Target, a helix-turn-helix domain-containing protein from Gammaproteobacteria: MKHINSLSTTVSHLPGPQRLIRICEMLDLLNCSRTTLYRWVISGEFPAPKKRAGRTMGWTVTQYQQWLDNCC

Starting binder, a 120-residue nanobody: QVQLVESGGGLVQAGGSLRLSCAASGFSSSGYTMNWFRRAPGKEREFVAAISGRRNNTFYTDSVQGRFTISRDHAKNTVSLQMNSLRPEDTAVYYCAALGIRRGRLHLYWGQGTRVTVSA

Folding the sequences together gives this model.
């Protein structure tokens, strides 16, 4: 029972999954076109977004921070 | 030429407040997304807050949401981080970073950092 404190989809005070930066928000942060962001992703210059069932969901804050630390 | 210079760091007791400032010189920070990062002793640098260059939308890491406020003054070419309800866990060197695109090229500039120490 305790190990499964994960009934647990509702574990108190633990954050849920990382907030995702949606495509529109990332375009705003990068100040770039959708086409540019797509090209950066397929070229590997920008990290691939998280997907669920083939749908692009967005990027984690960790992805953004790691990219900033290593780009340029 | 291009510089970001952070200021406003110091020693403060838990529960206190500090206001950090980042002054940009050698370029106009308008249109740039301005970021605050921090690095605690023995840890990787982590994202704290951002304010987007075009729309001035703000983004915060979960641990500072509701306590920190990022703001921008275009006339002074500065970005600020108001830090309230400070905790010992907020102890870190705080860095400003400017991210922008000009003519299809990414430009990223980092400051040298300002130290914040929060004592119990």
């Amino acid at each position: 029972m305790k190990h499964i404190n994960s009934l647990s989809t509702t574990v108190s005070h633990l954050p849920g999954p990382q907030r995702l930066i949606r495509i529109c928000e990332m375009l705003d942060l990068l100040n770039c076109s959708r086409t540019t962001l797509y090209r950066w992703v397929i070229s590997g210059e920008f990290p691939a977004p998280k997907k669920r069932a083939g749908r692009t969901m967005g990027w984690t804050v960790t992805q953004y921070q790691q990219w900033l630390d290593n780009c340029c | 030429q291009v510089q970001l210079v952070e200021s406003g760091g110091g020693l403060v007791q838990a529960g206190g407040s500090l206001r950090l400032s980042c002054a940009a010189s050698g370029f106009s920070s308008s249109g740039y997304t301005m970021n605050w990062f921090r690095r605690a002793p023995g840890k990787e640098r982590e994202f704290v807050a951002a304010i987007s260059g075009r729309r001035n939308n703000t983004f915060y890491t979960d641990s500072v949401q509701g306590r920190f406020t990022i703001s921008r003054d275009h006339a002074k070419n500065t970005v600020s981080l108001q830090m309230n309800s400070l905790r010992p866990e907020d102890t870190a060197v705080y860095y400003c970073a400017a991210l922008g695109i000009r003519r299809g090229r990414l430009h990223l500039y980092w400051g040298q950092g300002t130290r914040v120490t929060v004592s119990a």

Residues are numbered sequentially along each chain, not by an antibody scheme. All structures and binding changes were computed predictions, unconfirmed by measurement.

The site was largely helical. Binder CDR1 and CDR2 met target D28 and L29, while CDR3 covered a hydrophobic patch around target W40, W67 and L68. The framework lay along the target helix spanning V61 to D69.

## Variant 1

L106V+L108W changed two CDR3 leucines: L106 touched target W40 and W67, and L108 touched target L68, C71 and C72. Introducing the pair gave a predicted decline in binding, so the starting design remained the current lead. V106 lost target W40 and W108 lost target C71, suggesting a poorer fit at either or both positions.

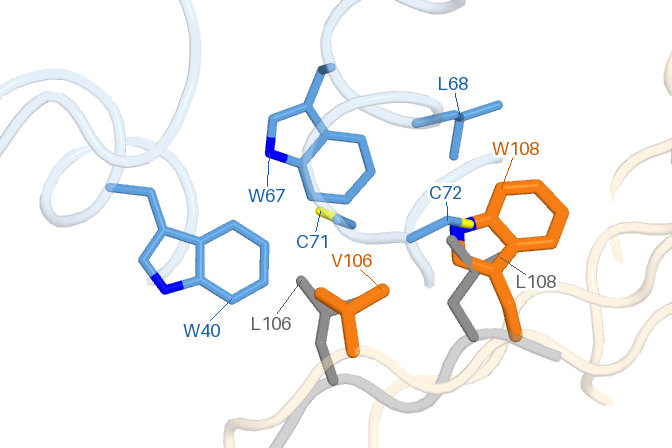
L106V+L108W near target W40, W67, L68, C71 and C72, with old side chains gray, new ones orange and target residues blue. In every panel, a dashed line is a polar contact in that particular model; a bond that most other predictions lack is treated as absent in the text.

## Variant 2

R55K+L108F altered CDR2 R55, which rested on target D28, and revisited L108. With both made, the binder was predicted to bind worse. K55 still met D28, but F108 missed target C71, as tryptophan had. Aromatic rings may fit here less well than leucine, though neither was tested alone.

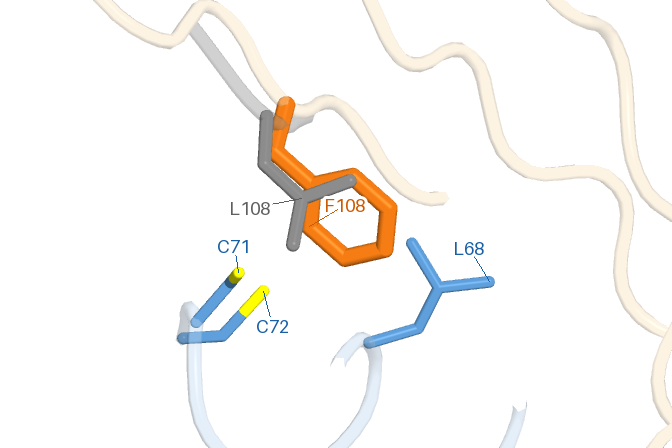
L108F beside target L68, C71 and C72.

## Variant 3

S52T+L106P replaced a CDR2 serine hydrogen-bonded to target D28 and the leucine against target W40 and W67. Predicted binding improved, and this became the current lead. T52 kept the bond and also reached target L29, plausibly through its added methyl. P106 retained both tryptophans and may have stiffened CDR3. Either could explain the gain.

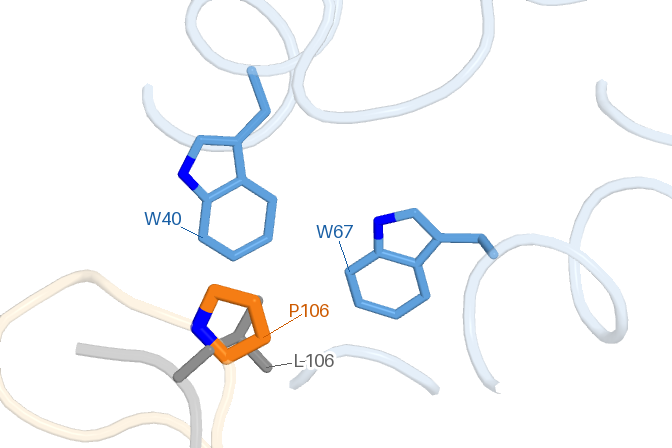
L106P beside target W40 and W67.

## Variant 4

A50Y enlarged a CDR2 alanine that only grazed target L29. In the model, this binder underperformed the current lead. Y50 lay against target L29 and Y64, while binder F59 left target E25 and L29 for V61. The new ring probably crowded an already occupied space.

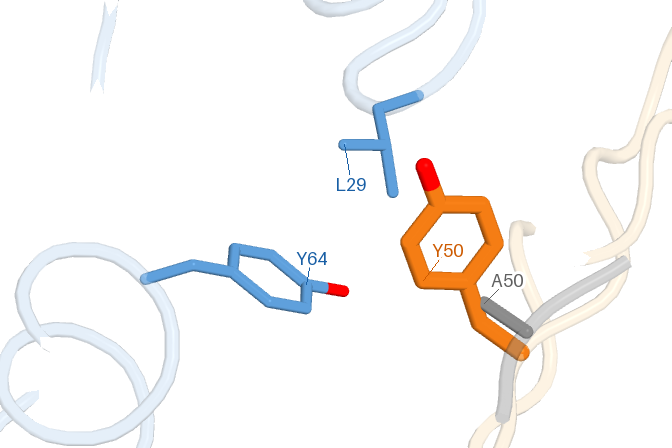
A50Y beside target L29 and Y64.

## Variant 5

I101T put a hydroxyl at a CDR3 position touching target W40. There was reason to expect stronger binding, and the replacement was kept. T101 retained W40, touched target C32 and hydrogen-bonded to the backbone of target L30. Threonine likely suited this edge of the hydrophobic patch by satisfying a polar backbone group while keeping a methyl for packing.

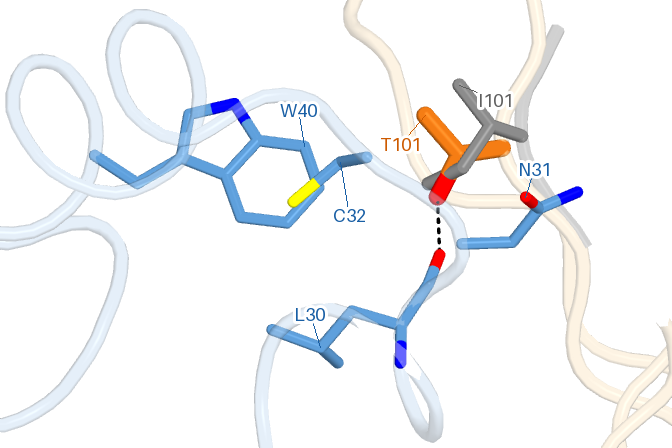
I101T near target L30, N31, C32 and W40, with the old binder overlaid on the new pose.

## Variant 6

N56G+T58R+L99F+G100T spanned CDR2 and CDR3. L99 sat against target L30, W67 and L68, T58 and G100 skimmed target S8 and L30 respectively, and N56 had no stable partner. Introducing all four improved predicted binding, and they were carried forward.

F99 kept the leucine's partners, T100 hydrogen-bonded to target N31, and G56 and R58 made no lasting contact. Fuller hydrophobic packing and the new bond were both plausible causes.

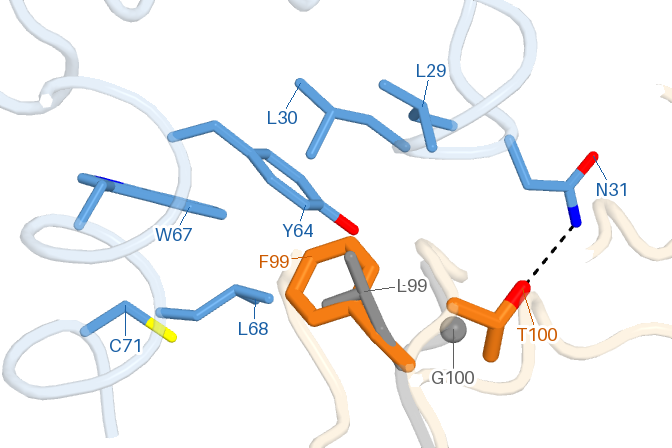
L99F+G100T near target L30, N31, W67 and L68.

## Variant 7

S28D+S29A+F99L+T100S changed two CDR1 serines without stable contacts, along with F99 in the hydrophobic patch and T100, bonded to target N31. With these made, the binder was expected to bind far worse. L99 touched the same residues as F99, but S100 lost the bond, and binder R45 lost its salt bridge to target D69. Thinner packing and lost polar contacts may have combined.

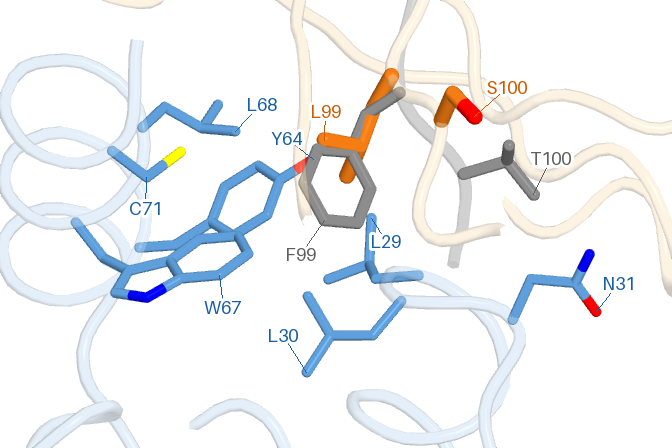
F99L+T100S near target L30, N31, W67 and L68.

## Variant 8

R54K replaced a CDR2 arginine that leaned on and hydrogen-bonded to target N31. Predicted binding was essentially unchanged, and R54 stayed. The lysine hardly reached N31, suggesting that the arginine's bond contributed little overall.

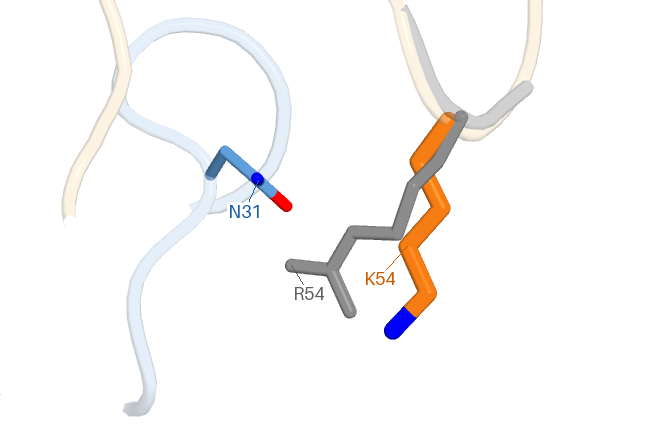
R54K near target N31, with the old binder overlaid on the new pose.

## Variant 9

R55L+F59G changed the arginine on target D28 and removed a CDR2 ring lying against target E25 and L29. This binder roughly matched the current lead in predicted binding and was not kept. L55 still touched D28, G59 had no stable contact, and binder P106 gained target C71. The ring may have been dispensable, or its loss offset.

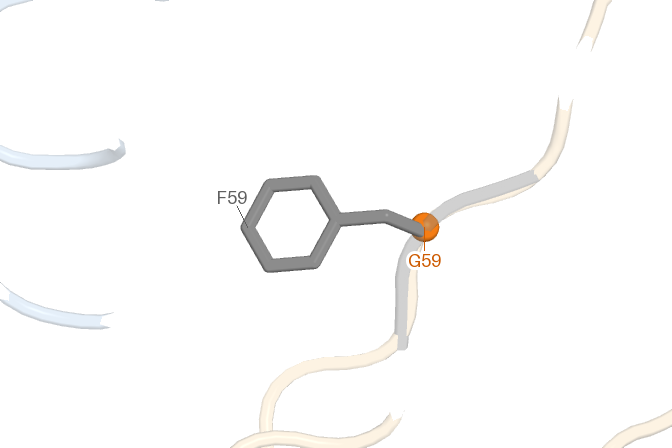
F59G, with the old binder overlaid on the new pose and no target residue near enough to draw.

## Variant 10

In S28D+G53A+R55N+T100S, S28 and G53 had lacked stable contacts, R55 had touched target D28, and T100 had bonded to target N31. Binding was expected to be neither stronger nor weaker, so the current lead stood. N55 hydrogen-bonded to target D28, A53 brushed N31, and binder D28 found no partner. S100 kept the N31 bond this time, so serine could supply it too.

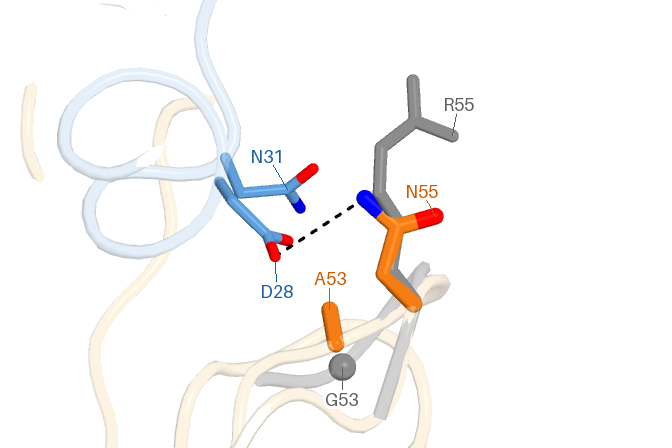
R55N+G53A near target D28 and N31.

## Variant 11

S29A+G53A+R55H+H107Y touched all three CDRs, although only R55, on target D28, had a steady contact. Introducing the set brought a predicted improvement and a new current lead.

H55 added a hydrogen bond to D28, A53 grazed target N31, and A29 and Y107 had no stable partners. Binder P106 gained target C71, while binder G31 lost a backbone bond to N31. Histidine may have helped, but asparagine had also bonded to D28 without a net gain, so the contacts did not fully explain the result.

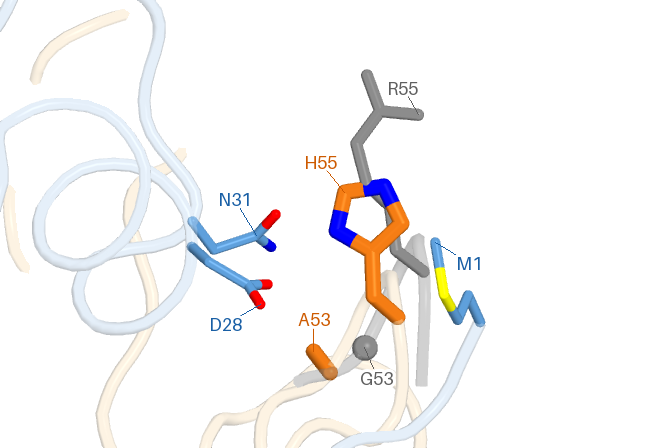
R55H+G53A near target M1, D28 and N31.

## Variant 12

T33N+N35F+T52R+F99M replaced F99 in the hydrophobic patch and three hydrogen-bonding residues: T33 to the target L29 backbone, N35 to target Y64, and T52 to target D28. With these made, the binder was predicted to bind far worse. It could not be placed reliably on the target, leaving new contacts unknown. Bulky groups at 35 and 52 may have obstructed a close fit.

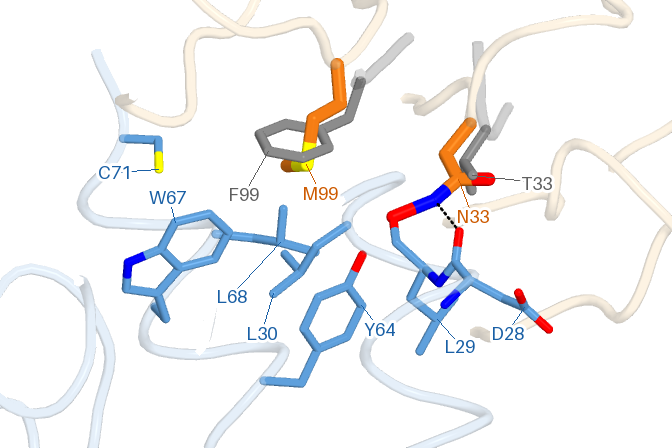
F99M+T33N near target L29, L30, W67 and L68.

## Variant 13

N57S shortened a CDR2 residue hydrogen-bonded to target D28. Computed binding afterward was about the same, and N57 was retained. Serine also bonded to D28, suggesting that either small polar side chain could serve.

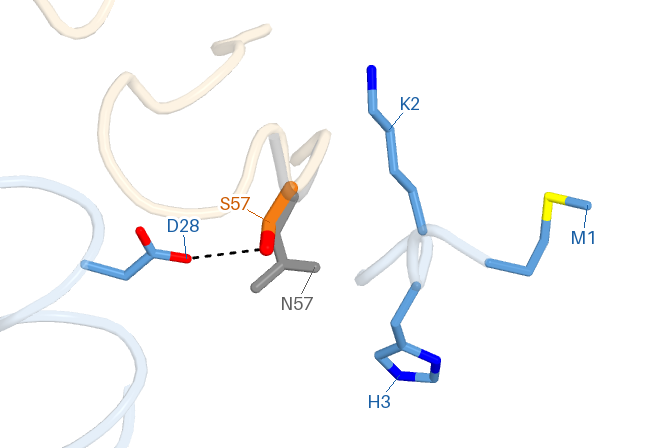
N57S near target M1, K2, H3 and D28.

## Variant 14

N35M+N57H+F59N+F99N changed the asparagines bonded to target Y64 and D28, plus two rings: F59, by now against target N5, L7, E25 and L29, and F99 in the hydrophobic patch. The modelled binder fell far short of the current lead. No dependable binding geometry emerged. A polar group in the patch and loss of the amide at 35 were plausible causes, neither isolated.

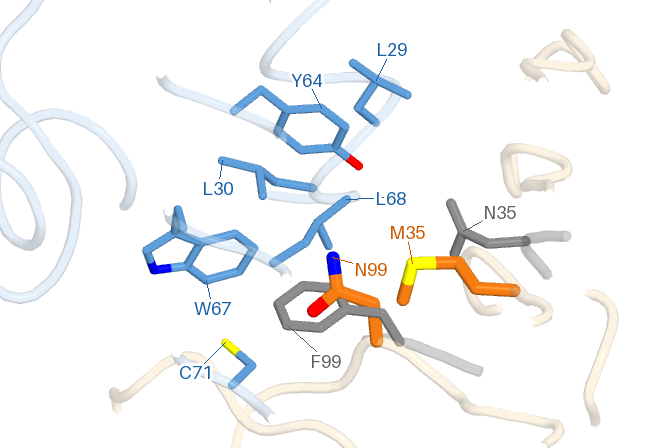
F99N+N35M near target L30, Y64, W67 and L68.

## Variant 15

T52H+G104W enlarged T52, which touched target D28 and L29, and a CDR3 glycine whose backbone bonded to target R39 and W40. There was reason to expect much weaker binding.

H52 hydrogen-bonded to target N31 instead of D28. W104 lay against target T36 and R39 but kept only the W40 bond. Binder T33 switched from the target L29 backbone to that of D28, and binder T101 lost its backbone pairing with target L30. Added bulk seemed to have shifted the loops.

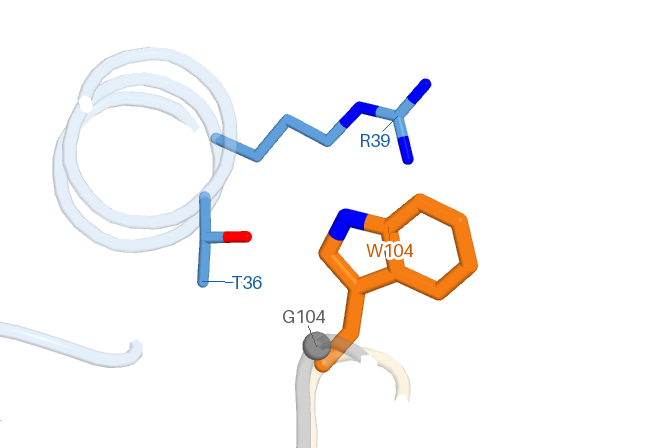
G104W beside target T36 and R39.

## Variant 16

G56M added a side chain at a CDR2 position with no stable target contact. Introducing it produced no appreciable shift in predicted binding, and G56 stayed. Methionine found no lasting partner either, probably remaining exposed to solvent.

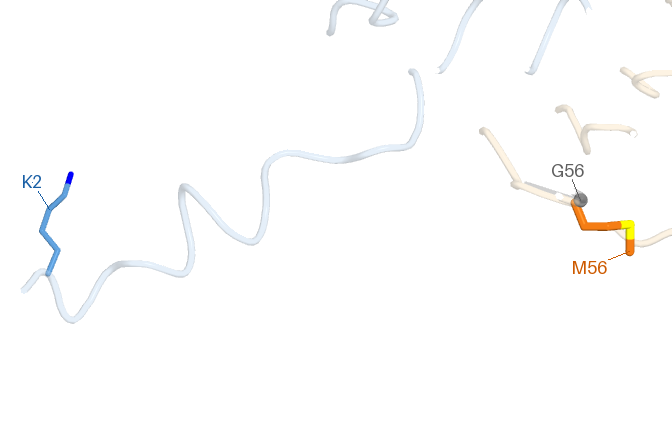
G56M near target K2.

## Variant 17

T33W+T52N+A53T+R58T replaced the threonines bonded to target L29 and D28, along with A53, which skimmed target N31, and R58, which skimmed target K2, H3 and N5. With these made, the binder was predicted to bind far worse. Its placement was too uncertain to assign contacts. Tryptophan may have been too large for position 33, though the other replacements could have contributed.

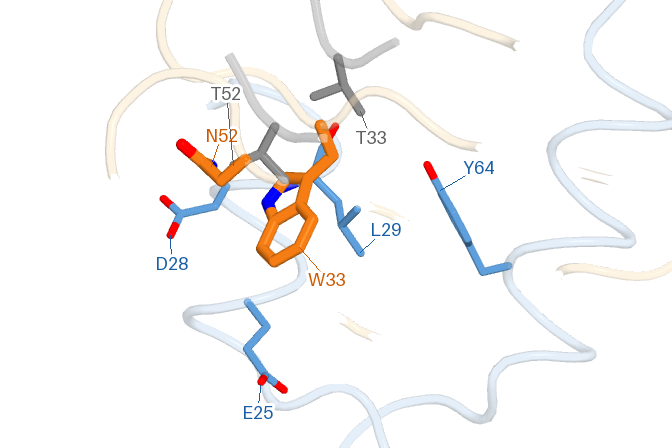
T33W+T52N near target E25, D28, L29 and Y64.

## Final design

Variant 11 was the best overall, with far better predicted binding than the start. It carried S29A+S52T+G53A+R55H+N56G+T58R+L99F+G100T+I101T+L106P+H107Y.

Final sequence: QVQLVESGGGLVQAGGSLRLSCAASGFSASGYTMNWFRRAPGKEREFVAAITARHGNRFYTDSVQGRFTISRDHAKNTVSLQMNSLRPEDTAVYYCAAFTTRRGRPYLYWGQGTRVTVSA

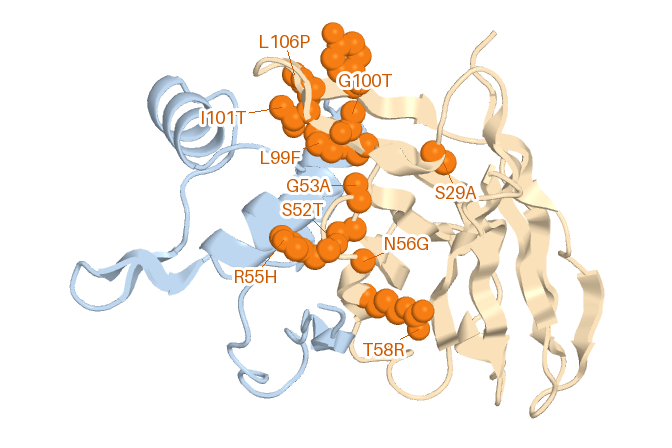
The final complex, with the target pale blue, the binder pale orange and side chains that differ from the start as orange spheres.

## What the target wants

The predictions favored hydrophobic cover over target L30, W40, W67, L68, C71 and C72, supplied by binder F99, P106 and L108. At its rim they favored small hydrogen-bonding side chains: T33 and T101 to the target L29 and L30 backbones, N35 to target Y64, and T100 to target N31. Only I101T was isolated as a gain.

Around target D28, they favored compact hydrogen-bond donors: binder T52, H55, and asparagine or serine at 57. Framework F37, F47 and W110 packed against the target's last helix, R45 paired with target D69, and binder Y60 and D62 held its N-terminal segment, though none of these was varied.

The predictions disfavored tyrosine at binder position 50, and combinations placing aromatics at 108, bulk at 33, 35, 52 or 104, or a non-aromatic residue in place of F99. Binder positions 54 to 57 appeared more tolerant of change.